Designing a nanobody against a phage head-closure protein

The target is a head-closure protein from an unclassified Caudoviricetes phage, possibly a single domain of it: MGNLYTSSFTVWPAGVTDPNYGDIIYNAPTVFKGLFRQGGNLKLTDPKGQEFLPTSTFWSNLEVIAGELFTPNNGDLILRGDHRSADNPASLGAQQIRGQTIEDNSMFGEPVDYIFGTK

The starting nanobody, numbered sequentially along its chain: QVQLVESGGGVVQPGRSLRLSCAASGSGVRFIETGWYRQAPGKQRELVASISSYDGTTNYADSVKGRFTISRDNSKNTMYLQMNSLKPEDTAVYYCYAKTRGYILGGPPYDVEYWGQGTQVTVSS

The two are predicted to dock like this:
Amino acid sequence: MGNLYTSSFTVWPAGVTDPNYGDIIYNAPTVFKGLFRQGGNLKLTDPKGQEFLPTSTFWSNLEVIAGELFTPNNGDLILRGDHRSADNPASLGAQQIRGQTIEDNSMFGEPVDYIFGTK
Amino acid sequence: QVQLVESGGGVVQPGRSLRLSCAASGSGVRFIETGWYRQAPGKQRELVASISSYDGTTNYADSVKGRFTISRDNSKNTMYLQMNSLKPEDTAVYYCYAKTRGYILGGPPYDVEYWGQGTQVTVSS
């Protein structure tokens, strides 16, 4: 169980909207230890309650490689790999998290597993 | 709104130690760098020490290397400056400093700097 999450991904938390331009301002990222998958048949539910099949999923128990711990949420930017120094995450292909789910394994003495999906 | 509040300043004799604290408040704010600057009367504000939020890389002014240590307690959102072997030339107002970086989809990132109001450190015989 100790090596389930052998890769990394980077999340930029969504912040306030810029009042001058209307764009969302994202905050400094955190690099999480985790697993990345493309495709598959895991359906997620978006905030409007609609099911979708994500193009990519990101799996983690939120172990931090770099930055401050936080819980990623819908609307945050996410990208496979360690991008803590990127100036423009969108130009590298970072996408918004569109759905998420949790597997609470605390009854078995294991950490909570988080799954984040992009469209 | 980010607020930085320093504490731990005071009057001490040369050779003694002080520990400064900086508590940060503000919902949803994530710093990329934090640190300490100081300003003696009639002089410009100068960097004393800084620490990166990503990898803990530190930077010290040459005049304080080996005597001062910067550290951070993320669980309390608090930064510290341990000042050992204090000298009269360390007398200054010490300012807590923090920087954020904002990212937008259509342009370059931008930095915002935050400053505390300062705490006086006086080293005298």
């Amino acid at each position: 169980m100790g090596n389930l999450y052998t890769s990394s991904f980077t999340v930029w938390p969504a912040g306030v909207t810029d009042p001058n331009y209307g764009d969302i301002i994202y905050n400094a990222p955190t690099v999480f230890k985790g697993l990345f998958r493309q495709g598959g048949n895991l359906k997620l539910t978006d905030p409007k309650g609609q099911e979708f099949l994500p193009t990519s999923t990101f799996w983690s128990n939120l172990e931090v490689i770099a930055g401050e711990l936080f819980t990623p949420n819908n609307g945050d930017l996410i990208l496979r790999g360690d991008h803590r120094s990127a100036d423009n995450p969108a130009s590298l292909g970072a996408q918004q998290i569109r759905g998420q789910t949790i597997e609470d394994n605390s009854m078995f003495g294991e950490p909570v597993d988080y799954i984040f999906g992009t469209k | 709104q980010v607020q930085l509040v320093e504490s731990g300043g005071g009057v001490v004799q040369p050779g003694r130690s002080l520990r400064l604290s900086c508590a940060a408040s503000g919902s949803g704010v994530r710093f990329i760098e934090t640190g300490w600057y100081r300003q003696a009367p009639g002089k410009q504000r100068e960097l004393v020490a800084s620490i990166s939020s990503y990898d803990g890389t530190t930077n010290y002014a040459d005049s304080v290397k080996g005597r001062f240590t910067i550290s951070r307690d993320n669980s309390k959102n608090t930064m510290y400056l341990q000042m050992n072997s204090l000298k009269p030339e360390d007398t200054a107002v010490y300012y807590c400093y923090a920087k954020t970086r904002g990212y937008i989809l259509g342009g370059p990132p931008y930095d915002v700097e935050y400053w505390g109001q300062g705490t006086q450190v006086t080293v005298s015989s």

All structures and binding effects here are computational predictions, not experimental measurements.

1. The first mutant is I104P+G107R, in the binder's CDR3. I104 only grazes target I24, I25 and N88, and G107 brushes N88. On this prediction, the pair would make binding stronger, and the mutant becomes the working design. R107 forms salt bridges with target D18 and D23 and lies against Y21, while binder Y103 gains contact with target A28. P104 remains marginal. A long, positive side chain suits this acidic patch, and proline may stiffen the loop, but their contributions are not separated.

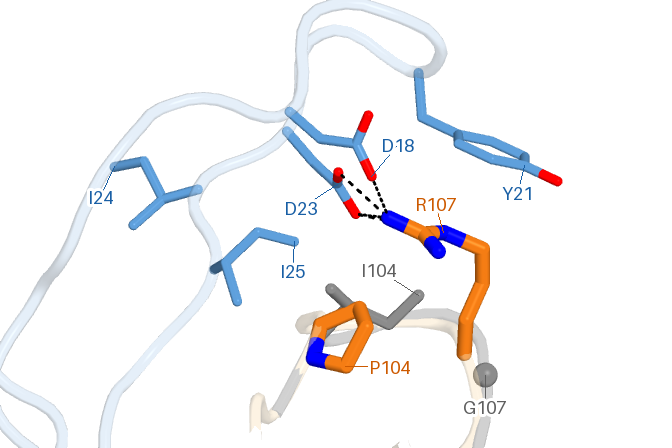
G107R and I104P near target D18, Y21 and D23, with old side chains gray, new ones orange and target residues blue. Only one of the repeated predictions is pictured each time, with dashes for its possible hydrogen bonds; the text goes by what most predictions agree on, which may be fewer bonds.

2. R30I+Y54F alters CDR1 and CDR2. R30 rests on target P13 and F70 and hydrogen-bonds to T30 and the backbone of A28 and E68. Y54 touches target P29 and shares a backbone hydrogen bond with G67. The changes are predicted to be neutral for binding and are not kept. I30 barely reaches the target, and F54 retains only the backbone bond. The contacts do not explain why losing so much costs so little.

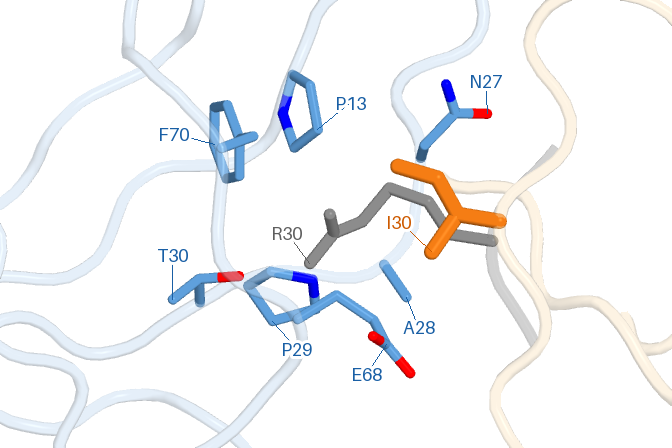
R30I with target P13, A28, T30, E68 and F70.

3. In S53A+L105A+G106P, CDR2's S53 starts out skimming target G67 and E68. In CDR3, L105 leans on target Y26 and G106 has no stable partner. For this mutant, the computed association is on par with the working design, which stays. A53 remains peripheral, A105 gives up the Y26 contact, and the P106 backbone hydrogen-bonds to target N88. Either the gain offsets the loss or neither matters much.

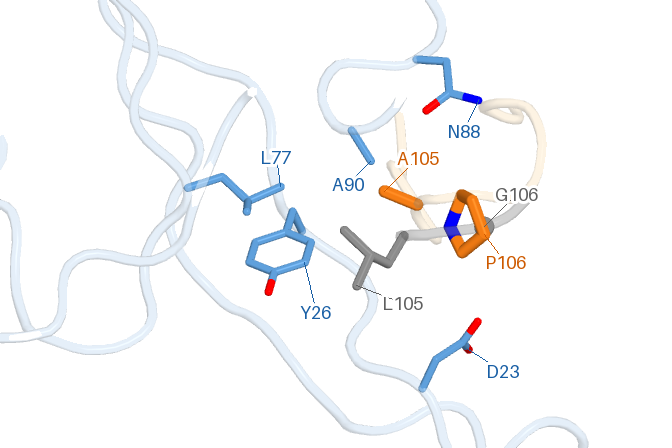
L105A and G106P near target D23, Y26 and N88.

4. G102H+L105G+P108Y lies entirely in CDR3. G102 grazes target I25 and Y26, L105 contacts Y26, and P108 makes no lasting contact. For predicted binding, the combination is neutral, and it is set aside. H102 packs against target I25 and hydrogen-bonds to N27, the G105 backbone bonds to D23, and Y108 meets D87. The leucine's packing is gone, as is binder Y103's contact with target A28, so the gains may simply balance the losses.

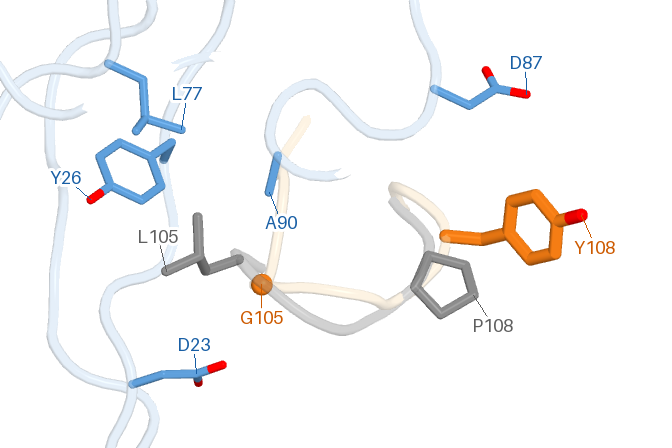
L105G and P108Y near target D23, Y26 and D87.

5. Next is I32V+Y103V+R107I. I32, in CDR1, barely meets target A28. Y103 nestles against target W12 and the stretch from Y26 to P29, with a backbone hydrogen bond to Y26, while R107 pairs with D18 and D23. The computed call on binding is strongly unfavorable, and the working design stands. No reliable bound arrangement emerges. Valine cannot cover the surface of an aromatic ring and isoleucine cannot form salt bridges, so either loss could be responsible.

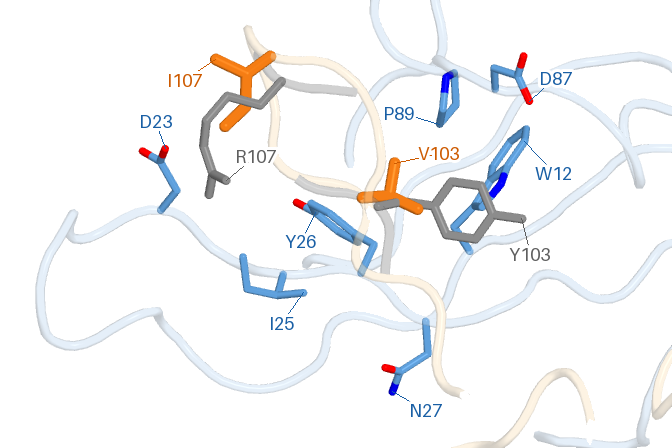
Y103V and R107I with target W12, D23, Y26 and N27.

6. G102H+P108Y revisits two CDR3 positions with L105 left in place. G102 is only lightly in touch with target I25 and Y26, and P108 has no regular partner. On this prediction, the pair would leave binding about the same, so it is not adopted. H102 again engages target I25 and N27, but Y108 finds no steady contact and binder L105 loses its packing on target Y26. The histidine's contacts recur without bringing a net gain here.

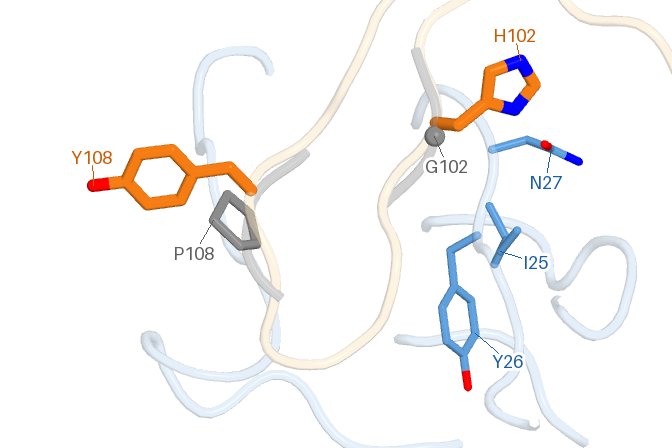
G102H and P108Y near target I25, Y26 and N27.

7. G28L+Y54I replaces a CDR1 glycine whose backbone hydrogen-bonds to target N27, along with the CDR2 tyrosine beside target P29 and G67. The changes are expected to be neutral for binding, and the working design is unchanged. L28 loses the hydrogen bond. I54 keeps the backbone bond to target G67 and packs against R84 instead of P29. An aromatic ring therefore seems optional at binder position 54.

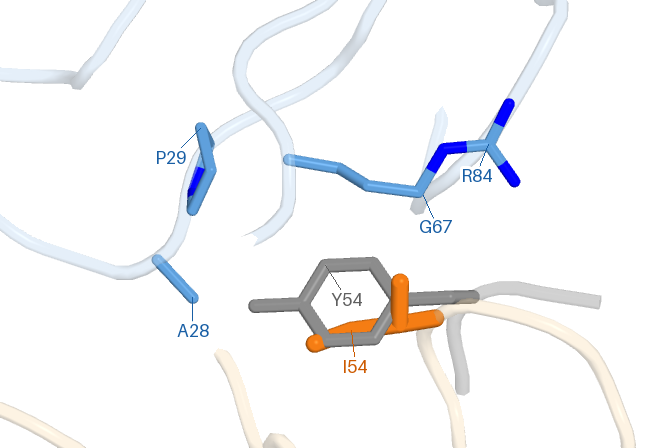
Y54I with target A28, P29, G67 and R84.

8. Y103K+Y110D exchanges two CDR3 tyrosines for charged residues. Y103 sits against target W12 and Y26 through P29, and Y110 against I25. The mutant's predicted association is heavily disfavored relative to the working design, and it is dropped. It cannot be placed on the target with confidence. Charges are costly to bury against nonpolar surfaces, which is a plausible problem at either position.

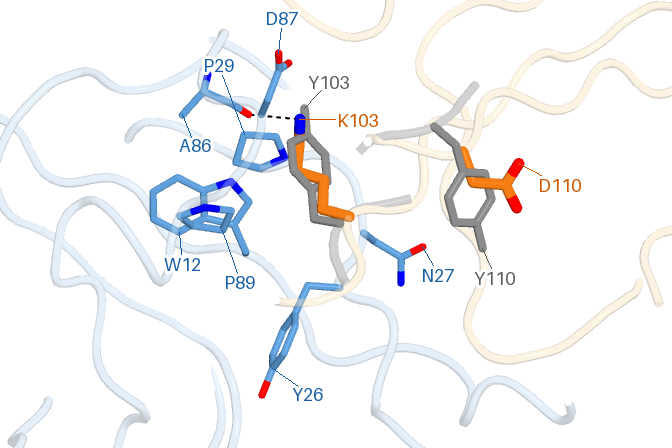
Y103K and Y110D with target W12, Y26, P29 and D87.

9. R30F+Y54S+P104V spans all three CDRs. R30 holds its hydrogen bonds to target A28, T30 and E68, Y54 contacts P29 and G67, and P104 skims D23 through I25. For modelled binding, the set is severely detrimental and is discarded. No dependable complex is found. Mutant 2 tolerates losing R30's hydrogen bonds, so that alone is an unlikely explanation. A rigid ring at 30, a small side chain at 54 or a looser CDR3 could each contribute.

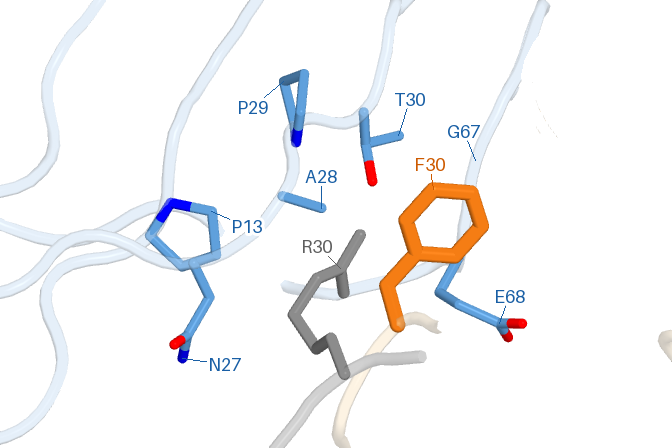
R30F with target P13, A28, T30 and E68.

10. In D55G+G102H+L105G, CDR2's D55 has no steady target contact to begin with, G102 grazes target I25 and Y26, and L105 rests on Y26. The predicted effect on binding is favorable, and this becomes the working design. H102 engages target I25 and N27, while both new glycines make only glancing contact. Binder Y54 trades its backbone bond with target G67 for a hydrogen bond to the P29 backbone and packing on A66. Binder R101 gains a backbone bond to target A28, which Y103 no longer packs against. Glycine at 55 may let CDR2 settle differently, but the comparison with mutant 4 does not isolate it, since P108Y is also absent.

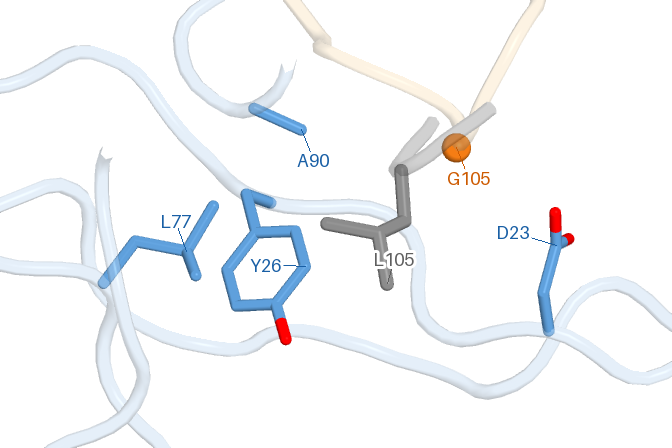
L105G near target D23, Y26, L77 and A90.

11. R30I+Y103V+R107I changes three well-connected binder residues. R30 bonds to target A28, P29, T30 and E68. Y103 now contacts target W12, Y26, N27, P29, D87 and P89, and R107 bridges D18 and D23. On this prediction, the changes would make binding much weaker, and they are not kept. No credible binding mode is obtained. Because R30I is tolerated in mutant 2, suspicion falls on the CDR3 pair shared with mutant 5.

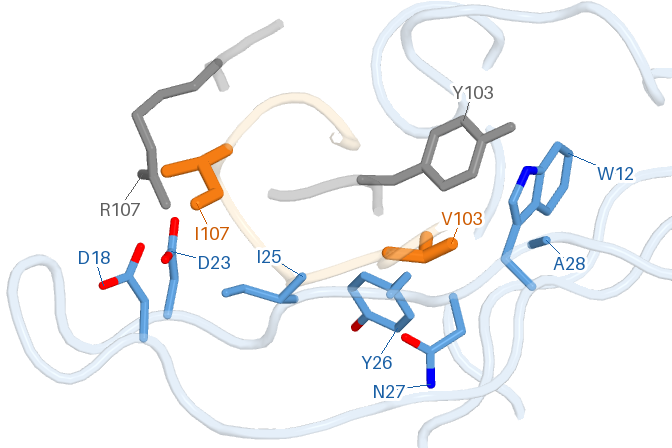
Y103V and R107I, laid onto the earlier design's pose, with target W12, D18, D23 and Y26.

12. S53P+Y103K+R107G alters S53, now sharing a backbone hydrogen bond with target G67, together with Y103 beside target W12 and Y26 and R107 at the acidic patch. The changes are predicted to hurt binding badly, so the working design remains. The mutant has no well-defined position on the target. Proline lacks a backbone NH, lysine lacks a flat ring and glycine cannot reach the aspartates, so several causes are possible.

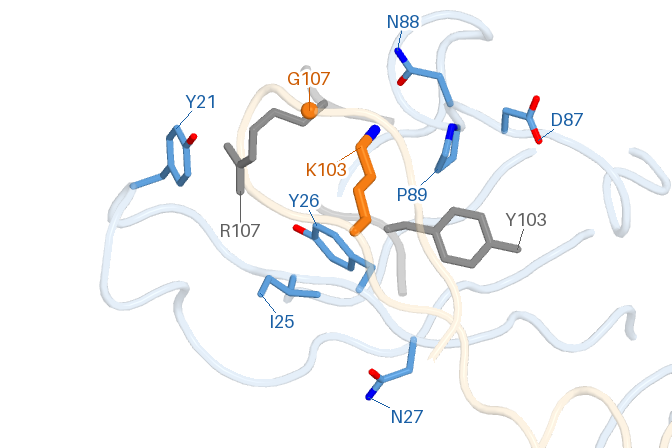
Y103K and R107G, laid onto the earlier design's pose, with target Y21, Y26, D87 and P89.

13. S53W+G105D+R107K begins from S53 bonded to target G67, G105 brushing D23 and I24, and R107 paired with D18 and D23. The computed association is strongly disfavored relative to the working design, which is retained. Again no trustworthy complex forms. Lysine preserves the charge but not arginine's flat, hydrogen-bonding head. D105 may also be repelled by target D23, and W53 may crowd the G67 loop, so lysine alone cannot be blamed.

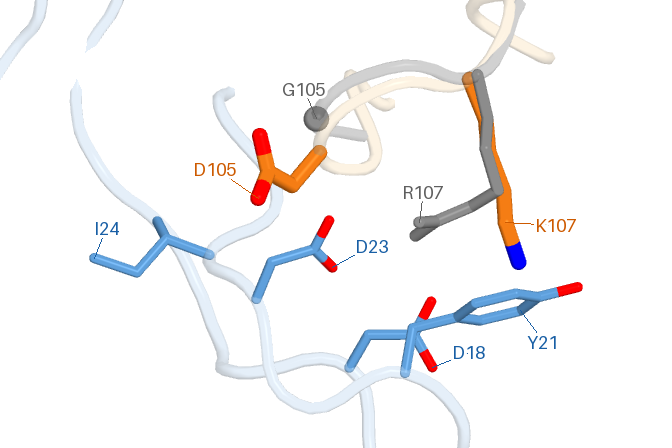
R107K and G105D, laid onto the earlier design's pose, with target D18, Y21, D23 and I24.

14. Y103P+P104Q+R107L rewrites the middle of CDR3. Y103 pairs its backbone with target Y26, P104 grazes I24 and I25, and R107 contacts D18, Y21 and D23. For predicted binding, this is highly detrimental, and the mutant is not carried forward. Its placement is unresolved. Proline at 103 removes the aromatic ring and may disrupt the backbone pairing, while leucine offers the aspartates no countercharge.

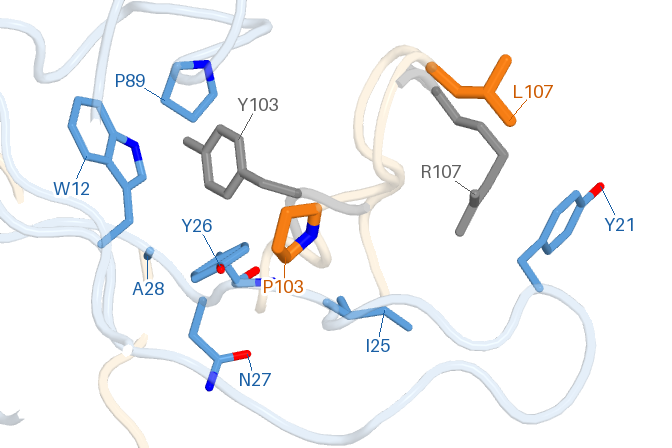
Y103P and R107L, laid onto the earlier design's pose, with target W12, Y21, Y26 and N27.

15. I32T+R107G changes I32, at the fringe of target A28, and R107, which lies on Y21 and bridges D18 and D23. The computed call on binding is unfavorable, and the working design stays. A complex still forms, with T32 as marginal as I32 and G107 out of steady contact. Binder R101 gains a salt bridge to target D87, and R30 loses its bond to the P29 backbone. Losing R107's salt bridges is the likeliest cause, though I32T may contribute.

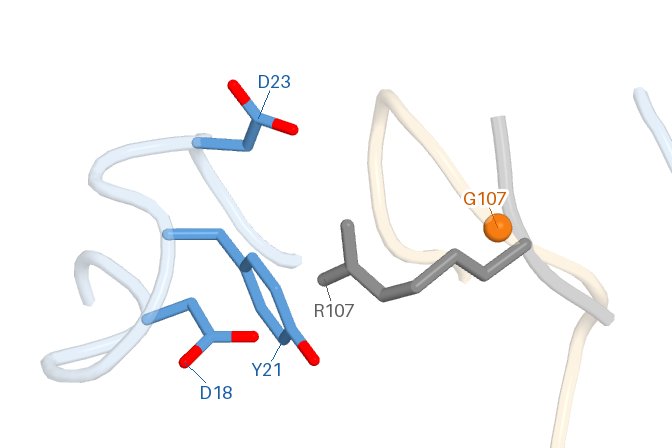
R107G with target D18, Y21 and D23.

16. In F31L+R101P+Y103F, CDR1's F31 starts out barely reaching target E68. R101 shares a backbone hydrogen bond with target A28, and Y103 occupies its site by W12 and Y26. On this prediction, the changes would make binding far weaker, and they are set aside. F103 keeps the tyrosine's contacts and adds target A86, while L31 drifts out of contact. P101 and binder I32 pack on target A28, but the backbone bond is gone. Binder H102 also loses target N27, and P109 loses D87. Proline may be distorting CDR3, although a role for the missing hydroxyl or F31L is not excluded.

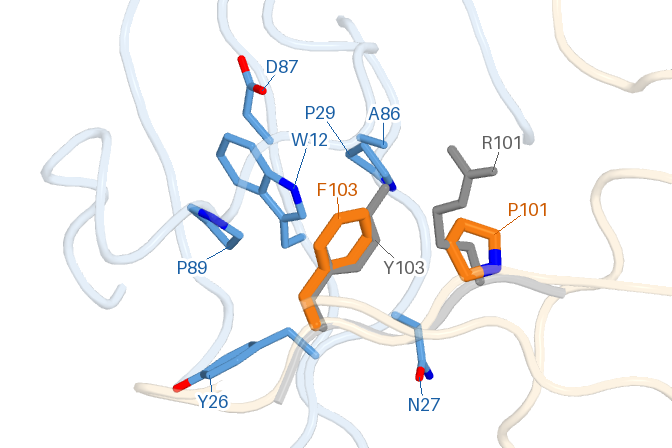
Y103F and R101P with target W12, Y26, P29 and D87.

17. R30W+Y103D replaces the arginine resting on target P13, A28 and F70 and the tyrosine spanning W12, Y26 and P89. The changes are expected to hurt binding greatly and are not kept. No convincing bound structure results. Aspartate would put a negative charge near target D87 on a largely nonpolar surface, and tryptophan may be too bulky at 30.

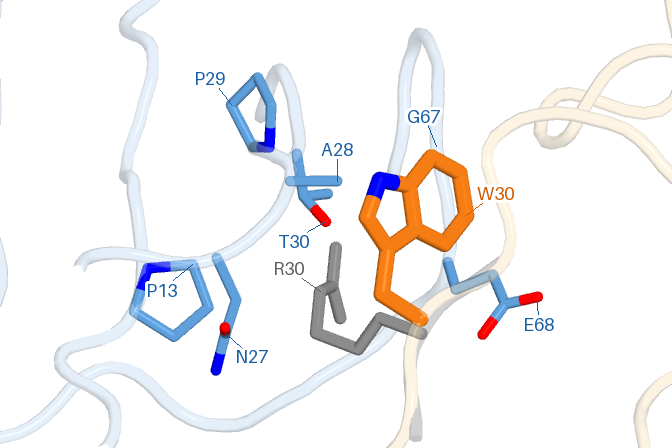
R30W, laid onto the earlier design's pose, with target P13, A28, T30 and E68.

The best design overall is mutant 10, carrying D55G+G102H+I104P+L105G+G107R. It is predicted to bind far better than the starting nanobody, with moderate confidence in the modelled interface.

Its sequence is: QVQLVESGGGVVQPGRSLRLSCAASGSGVRFIETGWYRQAPGKQRELVASISSYGGTTNYADSVKGRFTISRDNSKNTMYLQMNSLKPEDTAVYYCYAKTRHYPGGRPPYDVEYWGQGTQVTVSS

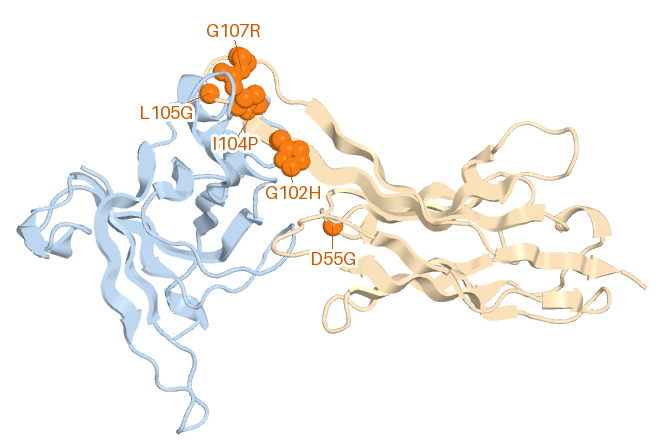
The whole final complex, with the target pale blue, the binder pale orange and side chains that differ from the start as orange spheres.

The predictions favor a CDR3 that lies along target I25 to A28, with backbone hydrogen bonds from binder R101 and Y103. They favor tyrosine at 103, against target W12, Y26, P29 and P89, and arginine at 107, facing D18, D23 and Y21. Every mutant that replaces either fares worse, though always with other changes present. H102, which offers both packing and a hydrogen bond, is favored in combination with glycines at 55 and 105.

Around this core, binder R30 bonds to target A28 through T30 and E68, S53 and Y54 meet the G67 loop, framework R72 pairs with E68, and P109 rests on D87. There is some latitude here, since isoleucine at 30 and phenylalanine or isoleucine at 54 appear in neutral mutants. The predictions argue against small or charged residues at 103, losing arginine at 107, proline at the backbone-bonding positions 53, 101 and 103, large aromatics at 30 and an acidic residue near target D23, all judged from combined changes.